An isoleucine on a loop of the target marks the site studied here, with framework and CDR3 side chains of the starting nanobody gathered around it. The target is a 4-fold beta flower domain-containing protein from Anaerovorax sp. IOR16. All structures and outcomes below come from computer predictions judged at the interface, not from measurements.

Target sequence: MTKLWTWSGKFFGYRDGDNLWTYTGNHIGKLKGDIVFDKTGMYIGEIKSEKRLIFHMSHINRTLSPFSPHPRRATISRYSDYPGYAMYAGYKDFDYKKYLE

Starting nanobody: QVQLVESGGGLVQAGGSLRLSCAASGYTGSIDFMGWFRQAPGKEREGVAAMDIDEDELLYADSVKGRFTISRDKGKNTVYLQMDSLKPEDTATYYCAAMTYSSNLTTTHHWGQGTQVTVSS

Predicted structure:
């Protein structure tokens, strides 16, 4: 299991194999390499710098086969946030609020 | 169904200007992201300029920073791309795109039909 933070440093959850989980136990994405797709197979972001979730606008046309989410898992402890990284042109932070709020 | 309609493309000499418009209609959820993408023949589609509507945040590709300006009409779901100081390498089909979110935590990507921009030297 690899714990994941957003580019701005918000603790989000973890990757477990090819699956992205929120710390609240929701299976919200599948990974192909570092590219993250939602259950309909649409690009929602990617892992950059090993453990930071980010969104690259030029990658929105990437797709994967749809998948059925796994059942909810138990909530894990929320880890401390990290400092944010400087943003690159053409990128924005991962849209974590829709999955955690 | 979401419909995205682009307008404002055309032929222009290098150094000239064009203004693209994209009007969104037919959506039932929220539009959280709208922007402009382009594709030249034999090249991959690339992001040009976009707006994260929820965060009121603007994104630009390095190649267009300082020359292109994205804006929106807050009373309508219409985004504009003001393209100034156009170069021949800006020649491409320009597509409007939008992302909508549903209550079941799914993202839907919508694309317009595209409008041609040709910049002659």
């Amino acid at each position: 299991m690899t714990k994941l933070w957003t580019w701005s440093g918000k603790f989000f959850g973890y990757r477990d194999g090819d699956n992205l989980w929120t710390y609240t136990g929701n299976h919200i994405g599948k990974l192909k390499g570092d590219i993250v797709f939602d259950k309909t197979g649409m690009y929602i972001g990617e892992i950059k710098s090993e453990k930071r979730l980010i969104f690259h606008m030029s990658h929105i046309n990437r797709t994967l086969s749809p998948f059925s989410p796994h059942p909810r898992r138990a909530t894990i402890s929320r880890y401390s946030d990290y400092p944010g990284y400087a943003m690159y042109a053409g990128y924005k932070d991962f849209d974590y609020k829709k999955y955690l709020e | 169904q979401v419909q995205l309609v682009e307008s404002g493309g055309g032929l222009v000499q290098a150094g000239g200007s064009l203004r693209l418009s994209c009007a969104a209609s037919g959506y039932t959820g929220s539009i959280d992201f709208m922007g402009w993408f382009r594709q030249a023949p034999g090249k991959e589609r690339e992001g040009v300029a976009a707006m994260d509507i929820d965060e009121d945040e603007l994104l630009y590709a390095d190649s267009v920073k300082g020359r292109f300006t994205i804006s929106r009409d807050k009373g309508k779901n219409t985004v504009y791309l003001q393209m100034d100081s156009l170069k021949p390498e800006d020649t491409a089909t320009y597509y409007c795109a939008a992302m909508t979110y549903s209550s079941n935590l799914t993202t839907t990507h919508h694309w317009g039909q595209g409008t041609q921009v040709t910049v002659s030297s």

Residues are numbered sequentially along each chain, without an antibody numbering scheme. The isoleucine is the target's Ile60, which forms a nonpolar surface with Met42, Phe55 and Met57. The target's Lys92, Lys97 and Lys98 face acidic side chains from CDR1 and CDR2. Every change is made in the nanobody, and each mutant is compared with the baseline, the best design so far.

## Mutant 1

Tyrosine goes in place of Leu59, a CDR2 residue resting against the target's Met57, Tyr91 and Lys92. This is predicted to diminish binding. The pose shifts, the tyrosine meets target His56, Ser58 and Gly90 instead, and framework Gly47 loses its backbone hydrogen bond to Ser58. The ring probably cannot fit where leucine sits.

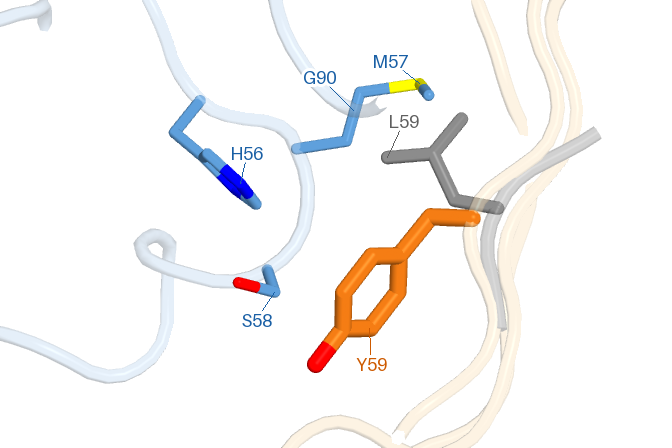
Tyrosine in place of Leu59 near His56, Met57, Ser58 and Gly90, with the old binder laid onto the new pose (old side chain gray, new orange, target blue). The close-ups each come from a single predicted structure, whose polar contacts are dashed; some don't hold up in repeat predictions, and the text doesn't count them.

## Mutant 2

Arginine comes in place of His109 in CDR3. The histidine touches the target's Met42, Tyr43 and Ile60, hydrogen-bonding to the backbone of the latter two. The change is predicted to boost binding, and this mutant becomes the baseline. Arginine gives up Tyr43, keeps Met42 and Ile60, and hydrogen-bonds to target Asn61, as framework Trp111 now does too. Its long stem likely covers the nonpolar surface while its tip reaches polar partners.

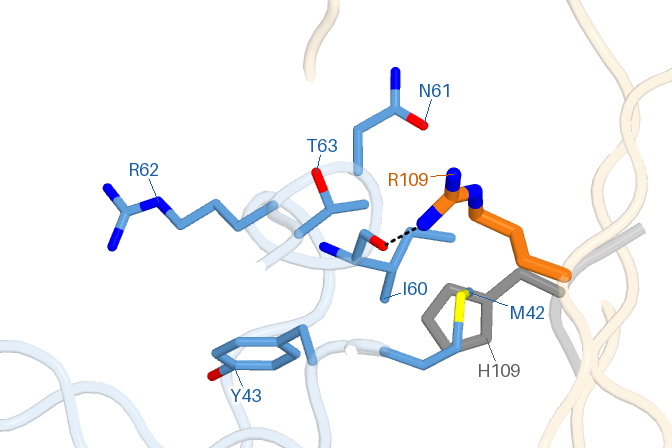
Arginine in place of His109, near target Met42, Tyr43, Ile60 and Asn61.

## Mutant 3

This mutant has glutamate in place of Asp54, phenylalanine in place of Leu59 and tyrosine in place of Arg109. Asp54 lies near the target's like-charged Asp95, Leu59 against Met57, and Arg109 along Ile60 and Asn61. Together the changes are predicted to diminish binding sharply. No reliable complex emerges, perhaps because rings suit neither 59 nor 109.

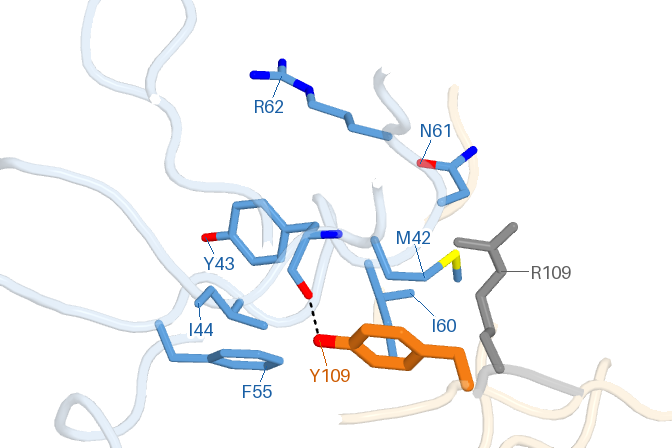
Tyrosine in place of Arg109, near target Met42, Ile60 and Asn61.

## Mutant 4

Here proline stands in place of Leu58, phenylalanine in place of Met99, valine in place of Thr100 and serine in place of Thr107. Met99 touches target Phe55 and Ile60, and Thr107 makes a backbone hydrogen bond with Asp38; the others lack steady partners. The set is predicted to diminish binding greatly. Serine keeps that bond, but phenylalanine misses Ile60, Leu59 leaves target Tyr91, and Arg109 loses its hydrogen bond to Asn61. These indirect losses may matter most.

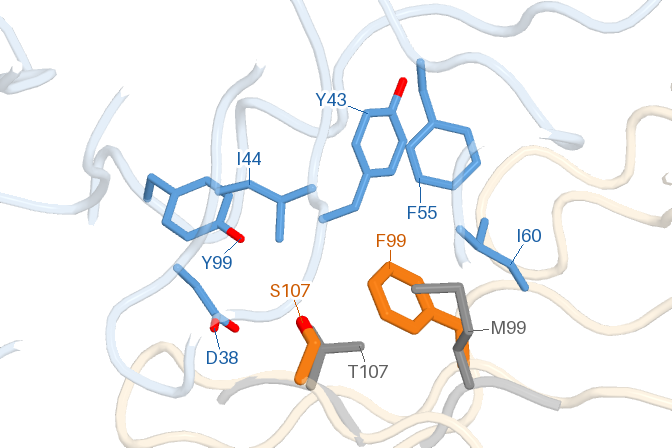
Serine in place of Thr107 and phenylalanine in place of Met99, near target Asp38, Phe55 and Ile60.

## Mutant 5

The changes are serine in place of Asp32, glutamate in place of Asp52 and phenylalanine in place of Tyr101. The aspartates form salt bridges with target Lys98 and Lys92 respectively, and Tyr101 leans on Lys98. The combination is predicted to diminish binding. Glutamate keeps its bridge and phenylalanine adds target Tyr99, but serine only grazes Lys98, making the lost charge pair the likeliest cost.

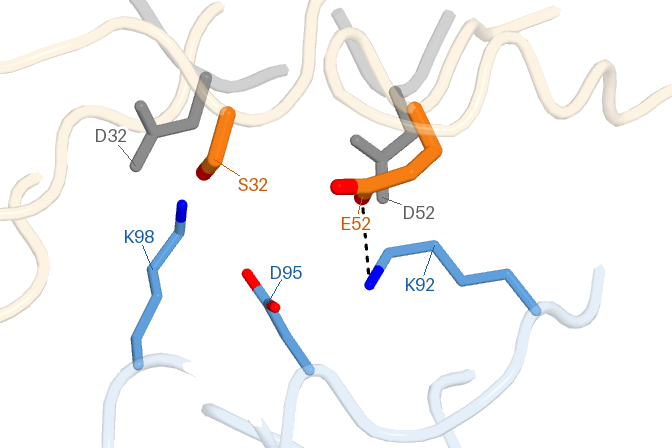
Glutamate in place of Asp52 and serine in place of Asp32, near target Lys92, Asp95 and Lys98.

## Mutant 6

Methionine goes in place of Phe33, phenylalanine in place of Ala50 and glutamine in place of Asp52. Phe33 lies against target Phe55 and Lys92, Ala50 brushes Met57, and Asp52 pairs with Lys92. These changes are predicted to diminish binding severely, leaving the placement uncertain. Lost charge, lost aromatic contact and crowding at 50 could all contribute.

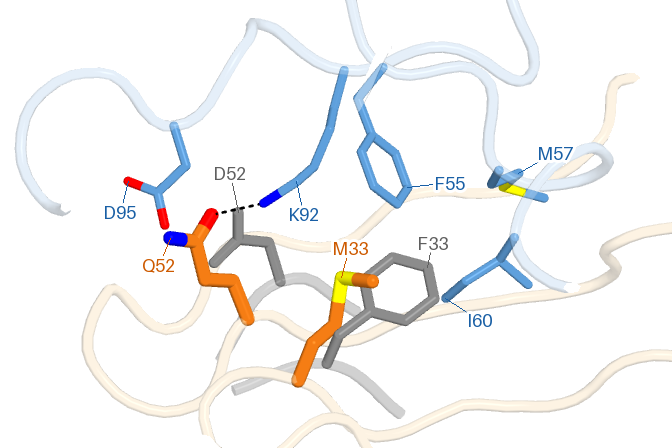
Methionine in place of Phe33 and glutamine in place of Asp52, near target Phe55, Met57 and Lys92.

## Mutant 7

This one carries asparagine in place of Asp32, serine in place of both Asn104 and Thr107, and histidine in place of Arg109. The old residues engage target Lys98, Lys39, Asp38 and the Ile60 loop, respectively. The result is predicted to diminish binding steeply, with no dependable pose. Histidine works well enough to dock the starting design, so the other changes probably share responsibility.

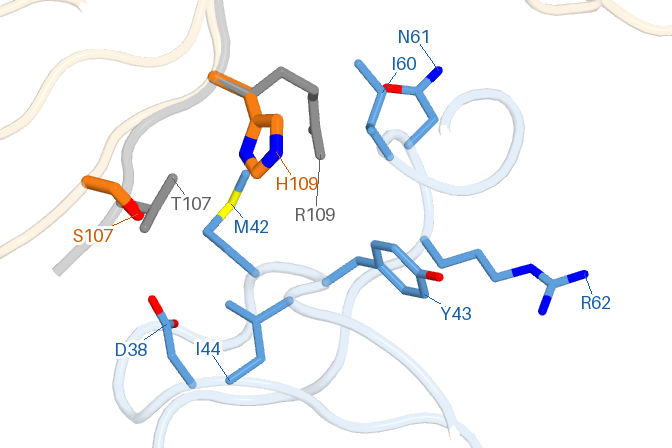
Histidine in place of Arg109 and serine in place of Thr107, laid onto the baseline pose near target Asp38, Ile60 and Asn61.

## Mutant 8

Serine in place of Leu59 alters the side chain that meets target Met57, Tyr91 and Lys92. It is predicted to diminish binding greatly. Serine still touches Met57 and hydrogen-bonds to the Tyr91 backbone, but Lys92 is lost, and Arg109 and Trp111 no longer lie against target Asn61. A new hydrogen bond apparently cannot replace leucine's nonpolar bulk.

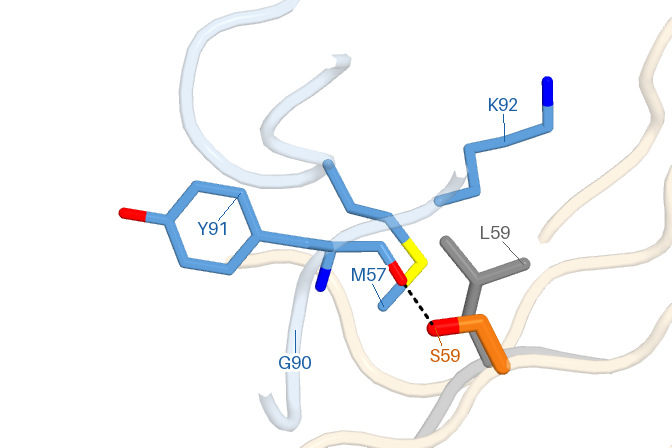
Serine in place of Leu59, near target Met57, Tyr91 and Lys92.

## Mutant 9

Glycine comes in place of Phe33, tyrosine in place of Ala50 and tryptophan in place of Asp54. The old residues sit by target Phe55, Met57 and Asp95, respectively. The trio is predicted to diminish binding drastically. The complex is too uncertain to read, though removing one ring while adding others nearby plausibly spoils the fit.

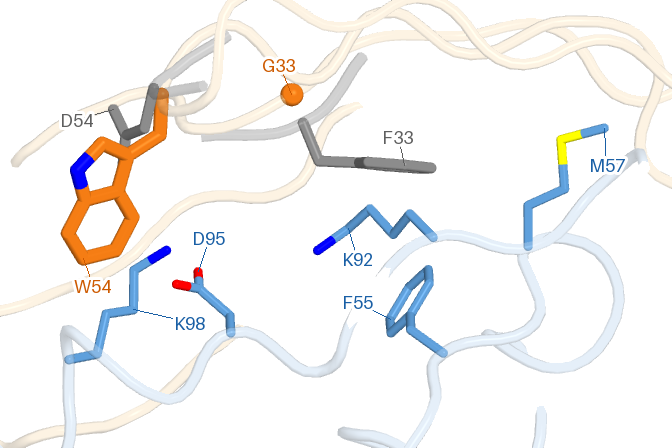
Tryptophan in place of Asp54 and glycine in place of Phe33, laid onto the baseline pose near target Phe55, Lys92 and Asp95.

## Mutant 10

Phenylalanine stands in place of Asp32, aspartate in place of both Glu55 and Met99, and serine in place of Thr107. Asp32 and Glu55 pair with target Lys98 and Lys97, Met99 touches Phe55 and Ile60, and Thr107 bonds to Asp38. This is predicted to diminish binding heavily, and no trustworthy pose remains. Aspartate at 99 likely pays for burying charge against nonpolar residues, while phenylalanine cannot form a salt bridge.

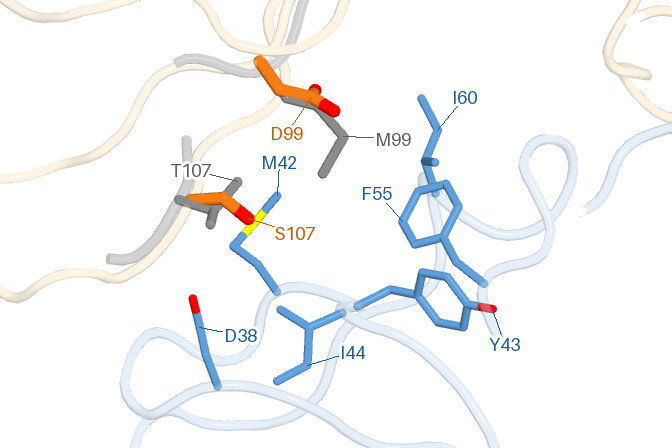
Serine in place of Thr107 and aspartate in place of Met99, laid onto the baseline pose near target Asp38, Phe55 and Ile60.

## Mutant 11

The sole change is alanine in place of Arg109, which spans target Met42, Ile60 and Asn61. By itself it is predicted to diminish binding sharply. The nanobody has no clear placement, suggesting that this side chain's reach and hydrogen bonds anchor the interface.

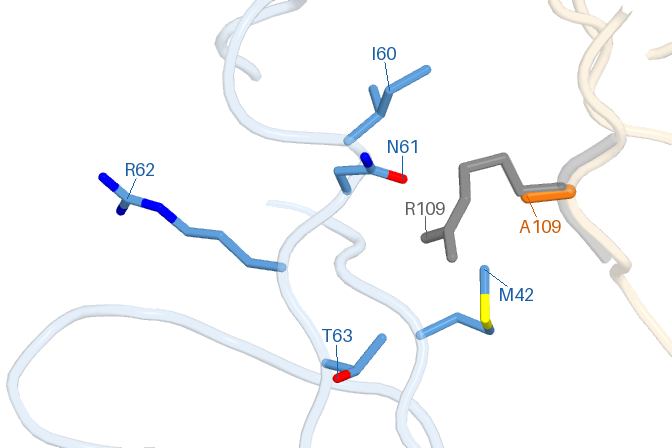
Alanine in place of Arg109, laid onto the baseline pose near target Met42, Ile60 and Asn61.

## Mutant 12

This mutant has glutamate in place of Asp54, asparagine in place of Ala97 and aspartate in place of Thr107. Asp54 neighbors target Asp95, Ala97 skims Ile60, and Thr107 bonds to Asp38. Together they are predicted to diminish binding greatly, without a credible pose. Repulsion between the new aspartate and Asp38 is one possible cause.

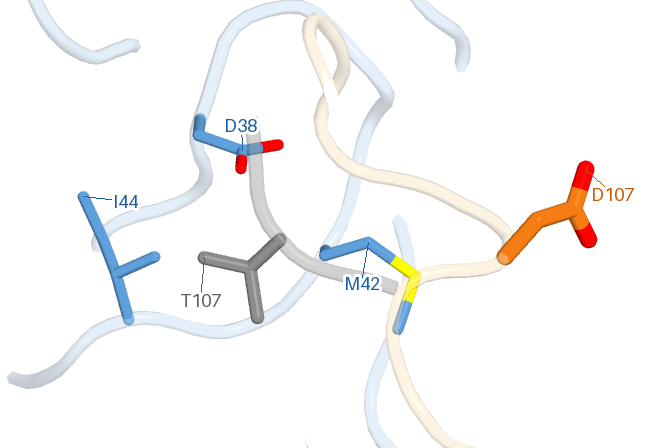
Aspartate in place of Thr107, laid onto the baseline pose near target Asp38, Met42 and Ile44.

## Mutant 13

Tyrosine goes in place of Asp32, methionine in place of Glu57, valine in place of Leu59 and aspartate in place of Asn104. The old residues respectively pair with target Lys98, graze Lys92, cover Met57 and bond to Lys39. The group is predicted to diminish binding severely. No firm pose results; the missing salt bridge and shorter side chain at 59 are both suspects.

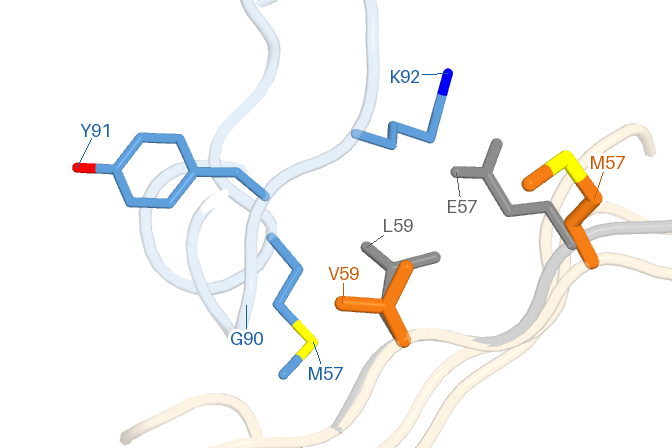
Valine in place of Leu59 and methionine in place of Glu57, laid onto the baseline pose near target Met57, Tyr91 and Lys92.

## Mutant 14

Tyrosine in place of Leu59 returns, now alongside Arg109, with the leucine still touching target Met57, Tyr91 and Lys92. Again it is predicted to diminish binding. The pose shifts, tyrosine meets target His56, Ser58 and Gly90, and Asp32 trades target Lys98 for Lys92. The repeat supports a poor fit for the ring.

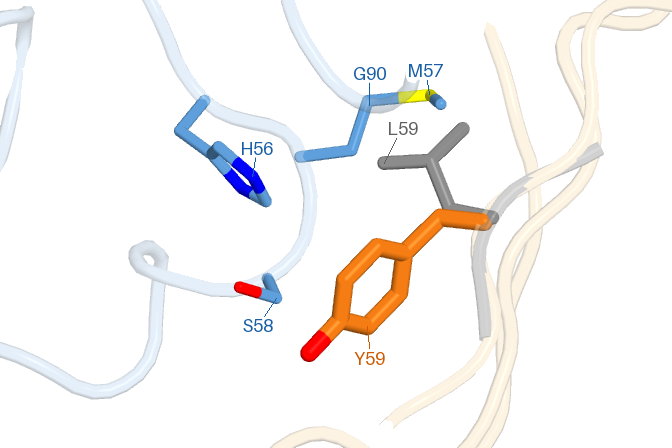
Tyrosine in place of Leu59 near target His56, Ser58 and Gly90, with the old binder laid onto the new pose.

## Mutant 15

The changes are tryptophan in place of Asp54, glutamine in place of Glu55, asparagine in place of Thr107 and tyrosine in place of Arg109. The old residues face target Asp95, Lys97, Asp38 and the Ile60 loop, respectively. The set is predicted to diminish binding steeply. The pose is unresolved, plausibly because both the arginine and the Lys97 salt bridge are gone.

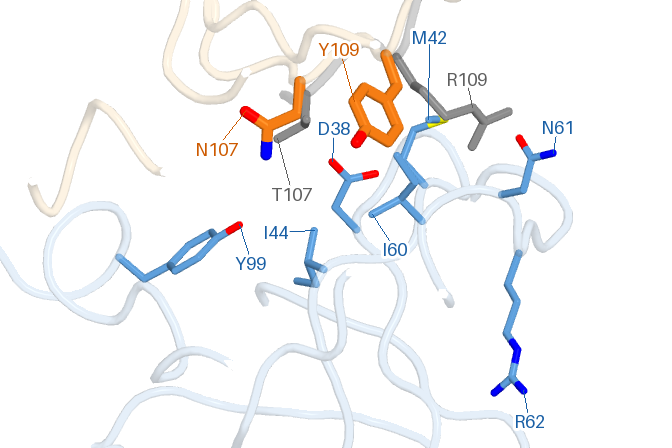
Tyrosine in place of Arg109 and asparagine in place of Thr107, laid onto the baseline pose near target Asp38, Ile60 and Asn61.

## Mutant 16

Asparagine comes in place of Asp52, tryptophan in place of Leu105 and glycine in place of Thr107. Asp52 pairs with target Lys92, Leu105 lightly contacts Asp38 and Lys98, and Thr107 bonds to Asp38. This is predicted to diminish binding drastically, with no convincing complex. Lost charge, added bulk or a floppier CDR3 could each be responsible.

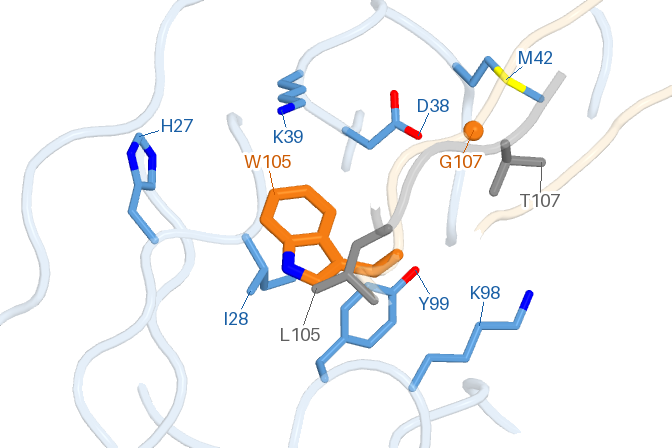
Tryptophan in place of Leu105 and glycine in place of Thr107, near target Asp38, Lys39 and Lys98.

## Mutant 17

Here leucine stands in place of Met99, arginine in place of Ser103, aspartate in place of Asn104 and valine in place of Thr107. Met99 touches target Phe55 and Ile60, Ser103 has no steady partner, and Asn104 and Thr107 make backbone hydrogen bonds with Lys39 and Asp38. The combination is predicted to boost binding and becomes the baseline.

Aspartate forms a salt bridge with Lys39, while valine keeps the Asp38 bond and adds target Met42. Leucine retains Phe55, and arginine finds no lasting contact. Matching charge to Lys39 and a nonpolar group to Met42 may explain the gain, though neither is tested alone.

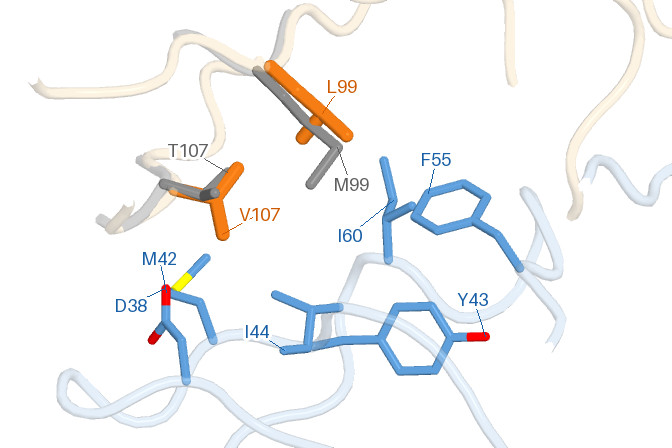
Valine in place of Thr107 and leucine in place of Met99, near target Asp38, Met42 and Phe55.

## Mutant 18

Isoleucine goes in place of Thr100, a CDR3 residue with no steady target contact. It is predicted to diminish binding greatly, and the pose becomes unreliable. The contacts offer no explanation.

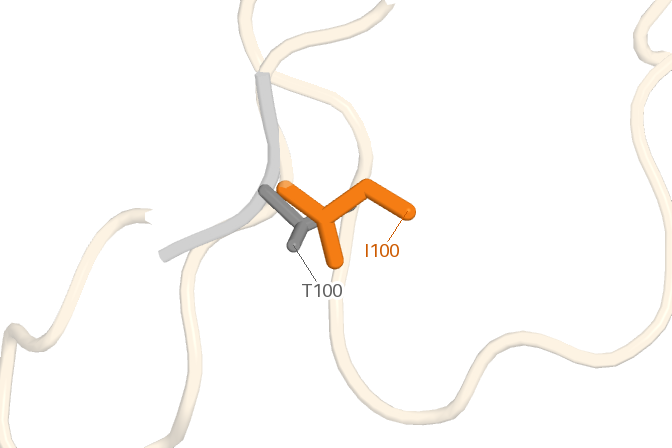
Isoleucine in place of Thr100, laid onto the baseline pose, with no target residue close enough to draw.

## Mutant 19

Isoleucine in place of Thr100 now comes with serine in place of Gly29 and tyrosine in place of Thr108. None of the old residues touches the target consistently. Together the changes are predicted to boost binding, giving a new baseline.

The new side chains also lack steady contacts. However, Tyr101 now meets target Asp95 and Asp104 gains a backbone hydrogen bond with Lys39, while Leu105 leaves Lys98. An indirect effect on loop shape is possible, and the effect of isoleucine at 100 seems to depend on the accompanying changes.

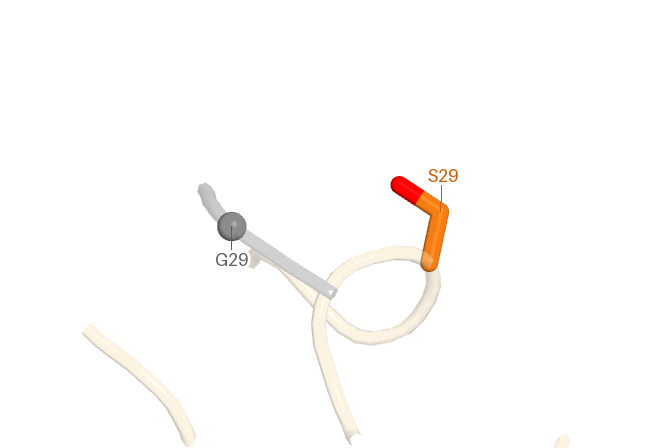
Serine in place of Gly29, with the old binder laid onto the new pose and no target residue close enough to draw.

## The resulting design

Mutant 19 is the best overall. It carries the changes of mutants 2, 17 and 19, which are predicted to boost binding greatly over the start, and its modelled interface is confident.

Final nanobody: QVQLVESGGGLVQAGGSLRLSCAASGYTSSIDFMGWFRQAPGKEREGVAAMDIDEDELLYADSVKGRFTISRDKGKNTVYLQMDSLKPEDTATYYCAALIYSRDLTVYRHWGQGTQVTVSS

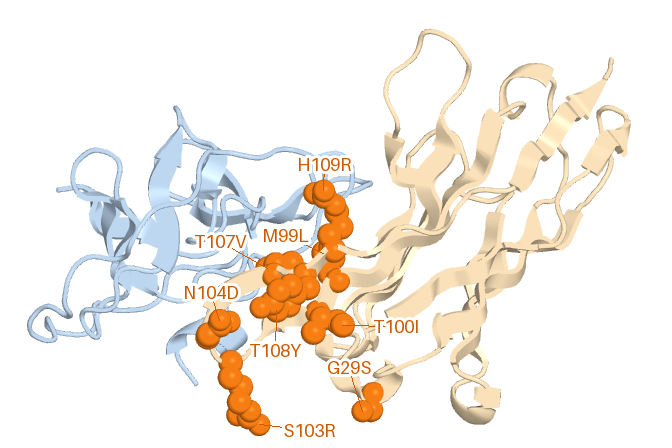
The final complex, with the target pale blue, the nanobody pale orange and changed side chains as orange spheres.

## What this target wants

The clearest predicted preferences are at nanobody positions 109 and 59, both tested alone. At 109, the predictions favor arginine, long enough to cover target Met42 and Ile60 and hydrogen-bond to Asn61. At 59, they favor leucine against target Met57, Tyr91 and Lys92 over either tyrosine or serine.

The remaining evidence comes from grouped changes and retained contacts. It favors nonpolar side chains around target Phe55 and Ile60, supplied by the nanobody's Phe33, Phe37, Leu99 and Trp111. It also favors acidic residues facing the target's lysines: Asp32 and Asp54 for Lys98, Asp52 for Lys92, and Glu55 for Lys97. Asp104 and Val107 suit the target's Lys39 and Asp38 region, although the final model shows their backbone hydrogen bonds rather than the earlier salt bridge and Met42 contact.

The predictions disfavor shrinking 109 or putting a ring or small polar residue at 59. More tentatively, they disfavor neutralizing the acids, adding bulk at 50, or placing negative charge at 99 or 107. Positions without direct contacts, such as 100, are best judged together with the surrounding loops.